Student: The target is a HutD-family protein from Nocardiaceae: MAAQVIRPGDRRRVPWRNGAGTTEEVATGPEGPAGRPLWRISVADLGSAPSEFSAFPGTDRIFTVIGEHGVDLDSGHGSRSLDPWHPYPFAGEDAPHCVPRGATRAFNVMTERGAATAAVGYFTLDTAFDTAADGVTALYVRSGSVQAGTERVAPGDCVLIRGQAVTLRASSATGLLVRIEPTSSL

The starting minibinder is: MKKRLKISNPDFDGYIFIGDSDLTIEEVKEYVKEELGEEELKKFEKILEDPELKKKYDKLRALFFR

Structure prediction before any mutation:
Amino acid sequence: MAAQVIRPGDRRRVPWRNGAGTTEEVATGPEGPAGRPLWRISVADLGSAPSEFSAFPGTDRIFTVIGEHGVDLDSGHGSRSLDPWHPYPFAGEDAPHCVPRGATRAFNVMTERGAATAAVGYFTLDTAFDTAADGVTALYVRSGSVQAGTERVAPGDCVLIRGQAVTLRASSATGLLVRIEPTSSL
Amino acid sequence: MKKRLKISNPDFDGYIFIGDSDLTIEEVKEYVKEELGEEELKKFEKILEDPELKKKYDKLRALFFR
């Protein structure tokens, strides 16, 4: 099926290794040579308490706050204040200290460096857009309703598109658009 | 030209990619000027002038559009 909707109630919840929060797995790519997925999309419940992010060496991450409150991240590269709906890329080797300004959540895209590349952008859709036939497209809806082929995508849903092009339609929708491609073609 | 999809990307200080891959560079400049203003047009022109930024822009545009 070209478009697969992953609703909040359908996501598998996984506690963090440090016990400080939980992650809902949205989707994963095929397993790579390192024995882990080439890419992973997830939603994390950060709560309101400070926590330490885990390091994931050999990966690239794109982190976006999607709750009502931003966070402060502090790494060896300085302190950064992040507002909701602003994607922030960082290396998986980083293990920033995270201080939420209130209870919040985050949307994560992680890729195996050298095997897959991702981009995340904040979108506004007011008519139609045809997705690429190759690679992976994902859409996380913040507001409005998106028709992806025959599927309706509501706020909080994520749709995963692969294998063929799909027409996205909306009169006024916003959220995150994700593209994931292998870093080398055949 | 009617816009169908706008994407903000933080790698370029929120610059918007417009969802029509057959636009010329001059047409993109016109959209940036009309929609976002002269200040944003100057930011886009700096991207085009820097070979490393231009390479990143081209990669991201190709990723987002068919």
């Amino acid at each position: 099926m070209a478009a697969q909707v992953i609703r909040p109630g359908d996501r598998r919840r996984v506690p963090w290794r440090n016990g400080a929060g939980t992650t809902e797995e949205v989707a994963t790519g095929p397993e790579g040579p390192a024995g882990r997925p080439l890419w992973r999309i997830s939603v994390a419940d950060l709560g309101s308490a400070p926590s330490e992010f885990s390091a994931f060496p050999g990966t690239d991450r794109i982190f976006t706050v999607i709750g009502e409150h931003g966070v402060d991240l502090d790494s060896g590269h300085g302190s950064r204040s992040l507002d909701p709906w602003h994607p922030y890329p960082f290396a998986g080797e980083d293990a920033p200290h995270c201080v939420p300004r209130g209870a919040t959540r985050a949307f994560n895209v992680m890729t195996e460096r050298g095997a897959a590349t991702a981009a995340v952008g904040y979108f506004t859709l007011d008519t139609a857009f045809d997705t690429a036939a190759d690679g992976v497209t994902a859409l996380y809806v913040r507001s409005g309703s998106v028709q992806a082929g025959t599927e309706r995508v509501a706020p909080g849903d994520c749709v995963l598109i692969r294998g063929q092009a799909v027409t996205l339609r909306a009169s006024s929708a916003t959220g995150l658009l994700v593209r994931i491609e292998p870093t080398s073609s055949l | 030209m009617k816009k169908r999809l706008k994407i903000s990307n933080p790698d370029f200080d929120g610059y918007i990619f417009i969802g029509d891959s057959d636009l010329t560079i001059e047409e993109v400049k016109e959209y940036v000027k009309e929609e976002l203003g002269e200040e944003e047009l100057k930011k886009f022109e700096k991207i085009l002038e820097d070979p490393e930024l231009k390479k990143k822009y081209d990669k991201l545009r190709a990723l987002f559009f068919r």

Tutor: All structures and binding effects here are computed, not measured.

Student: Is the S8R, N9G, D20S, E40K variant predicted to be worse at binding than the start? The binder's Ser8 pairs backbones with target Tyr122, and its Asn9 hydrogen-bonds to the backbone of target Val120. Its Asp20 and Glu40 make no lasting contact.

Tutor: No, it is predicted to be about equivalent, so the start remains the best design so far. Arg8 keeps the pairing, hydrogen-bonds to the target's His86 and Trp85 backbone, and rests against its His86 and Tyr122. Gly9 loses its hydrogen bond, which may offset those gains.

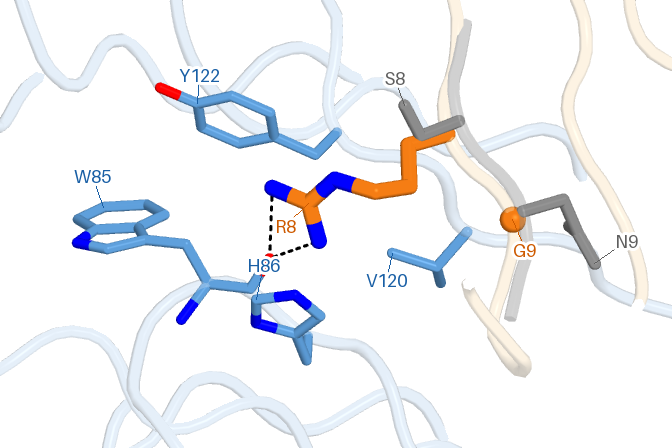
S8R and N9G, with old side chains gray, new ones orange, and target Trp85, His86, Val120 and Tyr122 blue. These views use one predicted model apiece and draw its polar contacts as dashes; a bond that most other predictions lack is treated as absent in the text.

Student: Does K2R, L5M, I7Q weaken or strengthen the modelled association? Lys2 grazes target Thr127. In the binder's first strand, Leu5 sits against target Phe123, Leu125 and Phe129, and Ile7 against target Gly121 and Leu177.

Tutor: It weakens it in the prediction, and no reliable pose emerges. Polar glutamine may suit that nonpolar patch poorly, though its effect is not isolated.

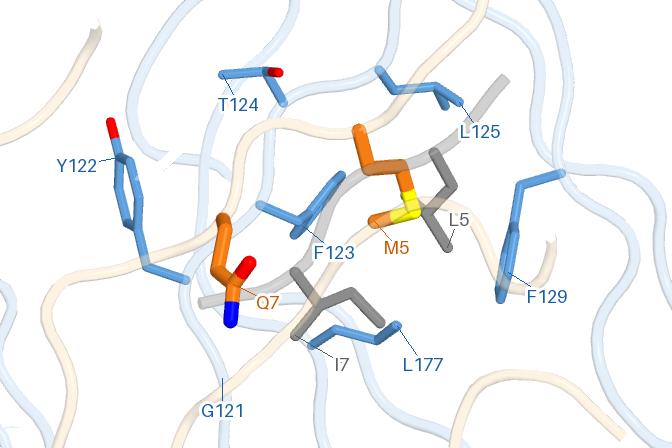
L5M and I7Q beside target Gly121, Phe123, Leu125, Phe129 and Leu177.

Student: Would L5K, K6M, F64Y, R66T be preferred over the start? Besides Leu5, it changes Lys6, which pairs backbones with target Thr124, and Arg66, which brushes target Ala132. Phe64, in the third helix, lies against target Ala119, Val120, Leu177 and Arg179.

Tutor: No, the start is predicted to bind better. The variant's placement is uncertain, but burying a charge at position 5 or a hydroxyl at 64 could be costly.

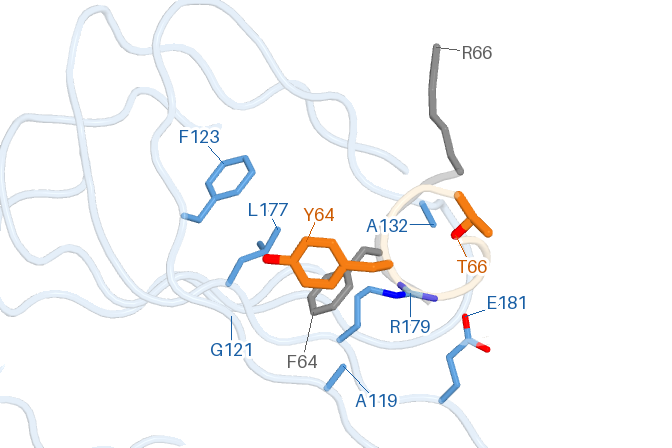
F64Y and R66T near target Ala119, Ala132, Leu177 and Arg179.

Student: Might K3R, K6Y, S8E, L63K be expected to bind more poorly? Lys3 skims target Asp126 and Thr127, while Lys6 and Ser8 pair with the target's strand. Leu63 touches target Glu181, and its backbone hydrogen-bonds to target Arg179.

Tutor: Yes, poorer binding is expected, with no dependable contacts to inspect. One possibility is that target Arg179 repels Lys63.

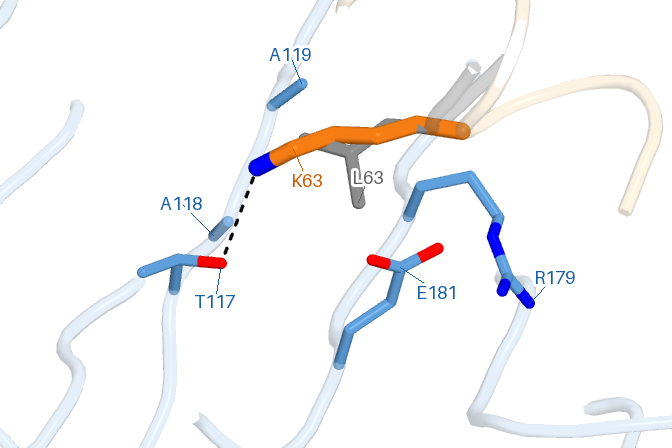
L63K beside target Ala119, Arg179 and Glu181.

Student: Relative to the start, would S8R, G19A, L63I be expected to raise or lower binding? It revisits Ser8 and Leu63, and changes the second strand's Gly19, which just reaches target Phe129.

Tutor: Neither; predicted binding is about unchanged, so the start stays. Arg8 shows only backbone pairing this time, Ala19 has no stable contact, and Ile63 keeps its backbone bond while leaning on target Arg179 instead of Glu181. The interface seems to gain little.

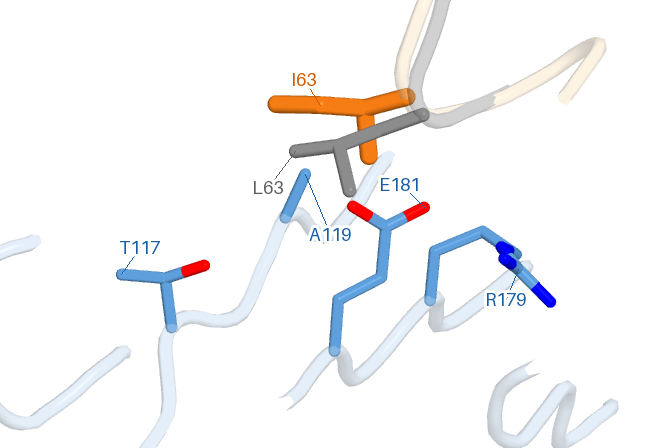
L63I beside target Thr117, Ala119, Arg179 and Glu181.

Student: True or false: R4K, L60F, F65W would outperform the start. The loop residues Arg4 and Phe65 rest on target Ala128 and Phe129 respectively, and helical Leu60 grazes target Ala119.

Tutor: False, it is predicted to underperform, without a settled pose. The larger rings at 60 and 65 might crowd the interface.

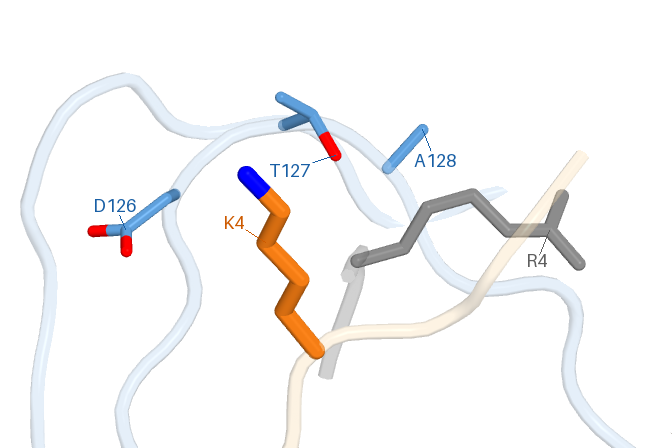
R4K near target Asp126, Thr127 and Ala128.

Student: Is R4D, I7Y, N9Y predicted to be worse at binding? Arg4 meets target Ala128, Ile7 meets target Gly121 and Leu177, and Asn9 bonds to target Val120.

Tutor: Yes, it is computed to be worse, and its position is unclear. Tyrosine may be too bulky at 7, or Asp4 may be repelled by target Asp126.

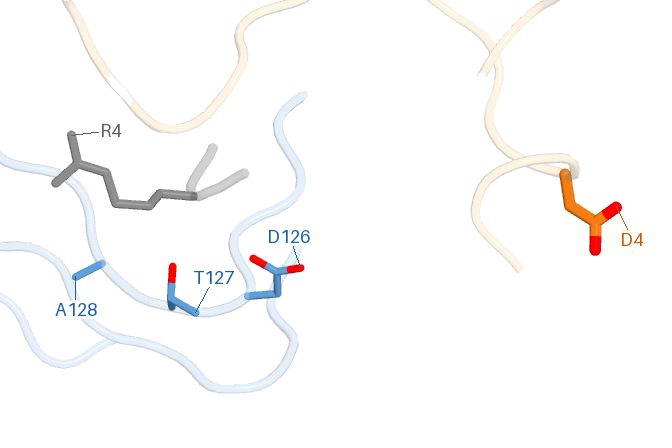
R4D laid onto the starting pose, near target Asp126, Thr127 and Ala128.

Student: Does S8F, G19Y, F64Y weaken or strengthen the computed association? Ser8 pairs with target Tyr122, Gly19 brushes target Phe129, and Phe64 covers the patch around target Leu177.

Tutor: It is predicted to weaken it, leaving no trustworthy pose. Every mutation adds bulk, so crowding is plausible.

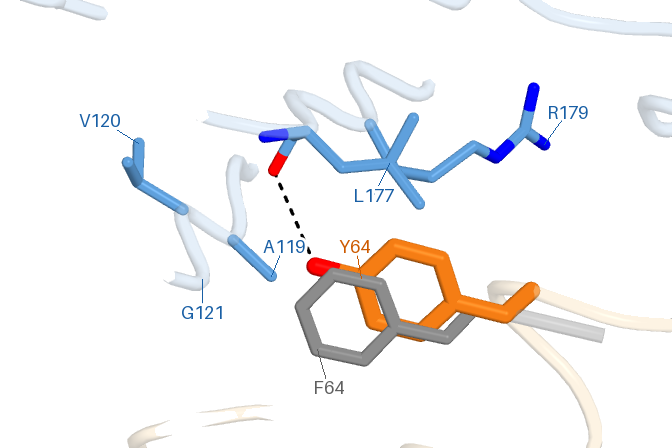
F64Y among target Ala119, Val120, Leu177 and Arg179.

Student: Would R4F, L63Y, F64Y be preferred? It changes Arg4, on target Ala128, and both helix residues that contact target Arg179.

Tutor: No, the start has better modelled binding, and this variant cannot be placed reliably. Every variant containing F64Y fares worse, suggesting an unwelcome hydroxyl, although other mutations always accompany it.

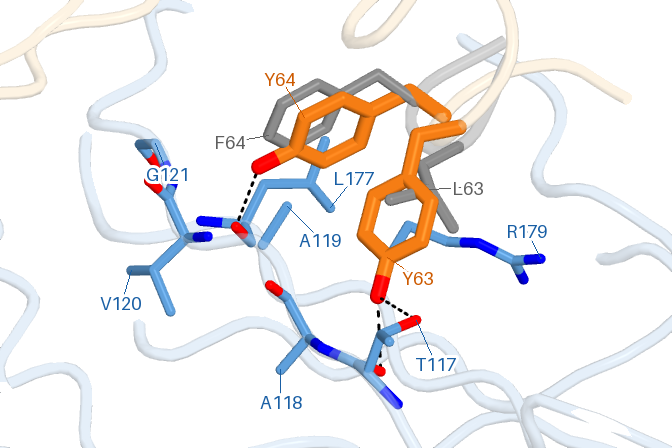
F64Y and L63Y near target Thr117, Ala119, Leu177 and Arg179.

Student: Might R4P, L5K, L63E, F65Y be expected to bind more poorly? Arg4 touches target Ala128, Leu5 and Phe65 share target Phe129, and Leu63 touches target Glu181.

Tutor: Yes, poorer binding is expected. With the pose unresolved, I can only infer that Lys5 suits its oily surroundings badly, or that target Glu181 repels Glu63.

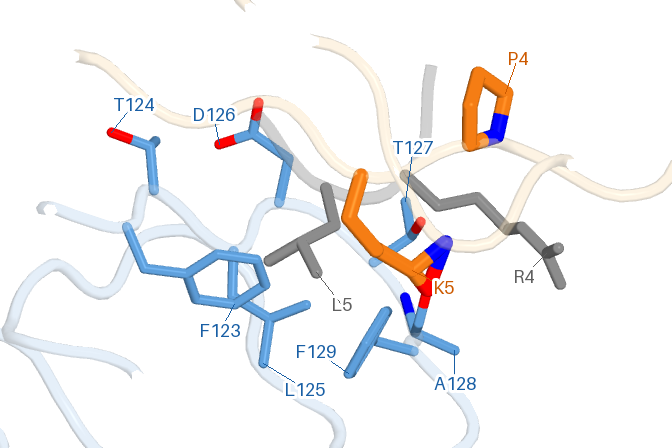
L5K and R4P beside target Phe123, Leu125, Ala128 and Phe129.

Student: Would K3Y, L5N, F65W, R66Y be expected to raise or lower binding? Lys3 and Arg66 only skim the target, while Leu5 and Phe65 sit against its Phe129.

Tutor: Lower it, by prediction, with no clear binding arrangement. Small, polar asparagine probably cannot replace leucine's hydrophobic packing, and tryptophan may fit poorly.

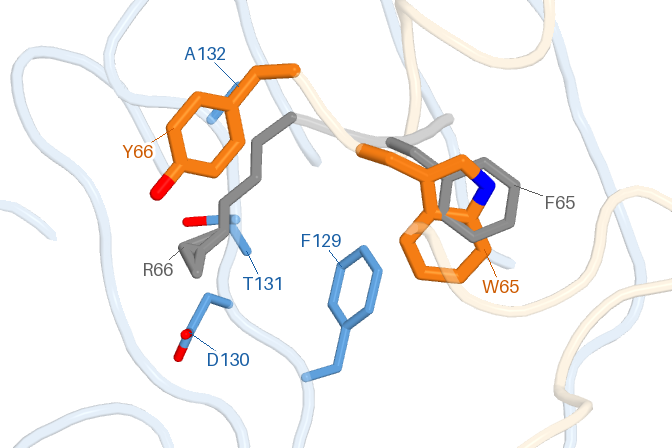
R66Y and F65W near target Phe129, Asp130 and Ala132.

Student: True or false: K6R, S8P, L63V, F65M would outperform the start. Lys6 and Ser8 pair with target Thr124 and Tyr122, Leu63 bonds to target Arg179, and Phe65 meets target Phe129.

Tutor: False, it is expected to underperform, and its pose is doubtful. Proline lacks a backbone amide hydrogen, so it could disrupt the strand pairing.

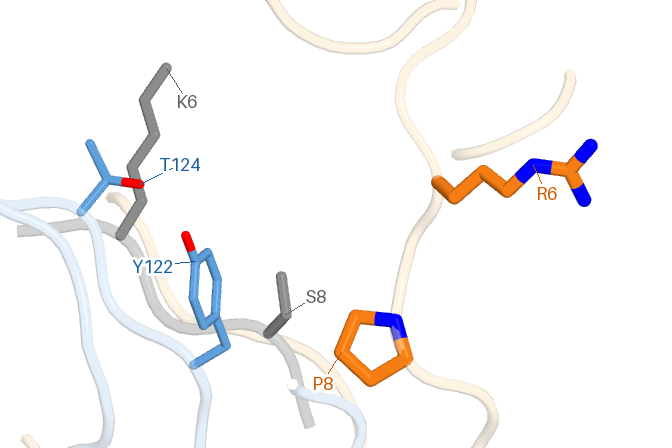
K6R and S8P laid onto the starting pose, beside target Tyr122 and Thr124.

Student: Is K2N, L5F, R66Y computed to be worse at binding? Lys2 and Arg66 lightly touch target Thr127 and Ala132, and Leu5 nestles among target Phe123, Leu125 and Phe129.

Tutor: Yes, it is predicted to be worse, without a convincing pose. Phenylalanine is still hydrophobic, so shape may also matter at position 5, though the other mutations could contribute.

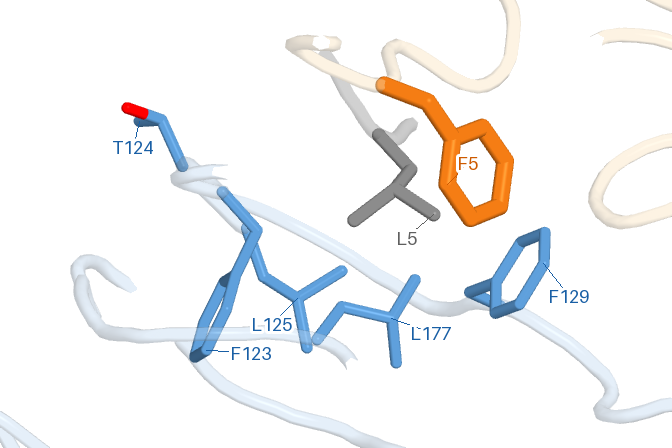
L5F laid onto the starting pose, among target Phe123, Leu125 and Phe129.

Student: Does K3R, S8R, N9M, L63M weaken or strengthen the modelled association? Lys3 skims target Asp126 and Thr127, while Ser8, Asn9 and Leu63 hydrogen-bond to target Tyr122, Val120 and Arg179 respectively.

Tutor: It strengthens it in the prediction, and all four mutations carry forward into the new best design so far. Arg3 rests on target Ala128 and forms a salt bridge with target Asp130, though it nears the target's positive Arg169. Arg8 adds hydrogen bonds to the target's His86 and Trp85 backbone. Met9 trades a hydrogen bond for packing against target Val120 and Gly121, and Met63 extends onto target Ala118 and Ala119. Elsewhere, Arg4's backbone bonds to target Thr127, and Phe64 loses touch with target Val120.

Flexible methionines may fit these small nonpolar residues well. K3R and S8R also occur in variants that bring no gain, so the credit belongs to the combination.

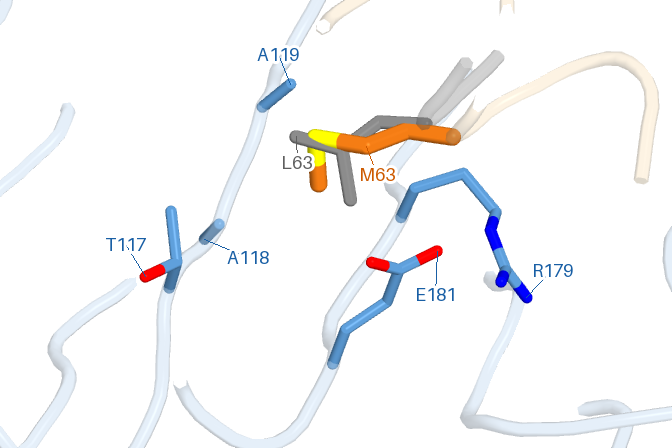
L63M beside target Ala118, Ala119, Arg179 and Glu181.

Student: Would adding K6F, I18F, L36Y be preferred over that design? Lys6 both pairs with and lies against target Thr124. Ile18, in the second strand, and Leu36, in the first helix, make no persistent target contact.

Tutor: Yes, it is predicted to bind far better and becomes the best design so far. Phe6 keeps only the backbone pairing, Phe18 has no regular contact, and Tyr36 grazes target Tyr122. Elsewhere, binder Tyr15 settles against target His86 and binder Tyr31 hydrogen-bonds to target Thr124. Arg3 is no longer close to target Arg169, and binder Pro10 leaves target Pro89.

The mutated residues' own contacts do not explain so large a gain. Perhaps the rings repack the binder and position its other side chains better.

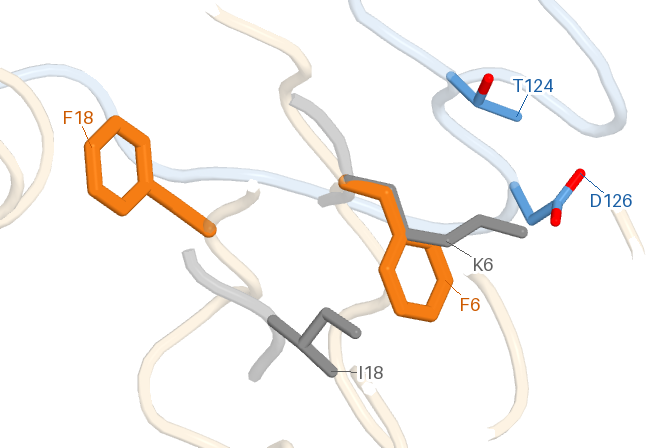
K6F and I18F with target Thr124 and Asp126.

Student: Might R3Y, F6H, F65L be expected to bind more poorly than this new design? Arg3 contacts target Ala128 and Asp130, Phe6 pairs with target Thr124, and Phe65 rests on target Phe129.

Tutor: Yes, far poorer binding is expected, so these mutations are dropped. Tyr3 loses the salt bridge and only brushes target Thr127 and Ala128. His6 keeps the pairing and Leu65 still meets target Phe129, but the Tyr15 and Tyr31 contacts disappear. Those losses probably outweigh gains such as His6 packing against target Thr124 and Pro10 returning to target Pro89.

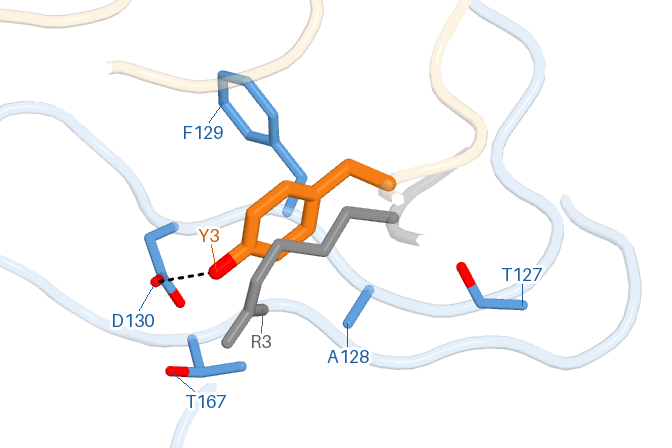
R3Y near target Thr127, Ala128 and Asp130.

Student: Which design is best overall?

Tutor: The one combining K3R, K6F, S8R, N9M, I18F, L36Y and L63M. It has a confidently modelled interface and far better predicted binding than the start: MKRRLFIRMPDFDGYIFFGDSDLTIEEVKEYVKEEYGEEELKKFEKILEDPELKKKYDKLRAMFFR

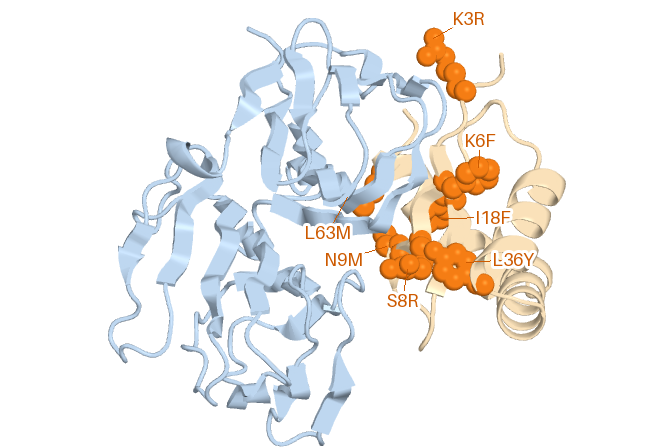
The whole final complex, with the target pale blue, the binder pale orange, and side chains that differ from the start as orange spheres.

Student: What does this target want from a binder?

Tutor: The predictions favor a strand whose positions 4, 6 and 8 pair backbones with target Asp126, Thr124 and Tyr122, backed by closely fitting hydrophobic side chains. Leu5 and Phe65 gather around target Phe129, Ile7 and Phe64 around target Leu177, and Met9 and Met63 around target Ala119.

At the edges, they favor arginine at 3 for target Asp130 and at 8 for target Trp85 and His86. Aromatic residues at 6, 18 and 36 help as a group, possibly by bringing Tyr15 and Tyr31 into contact.

They disfavor variants with polar or aromatic replacements at 5 and 7, proline at 8, charge at 63, tyrosine at 64, or a substitute for Phe65. Each of those mutations comes with others, so the individual warnings remain inferences.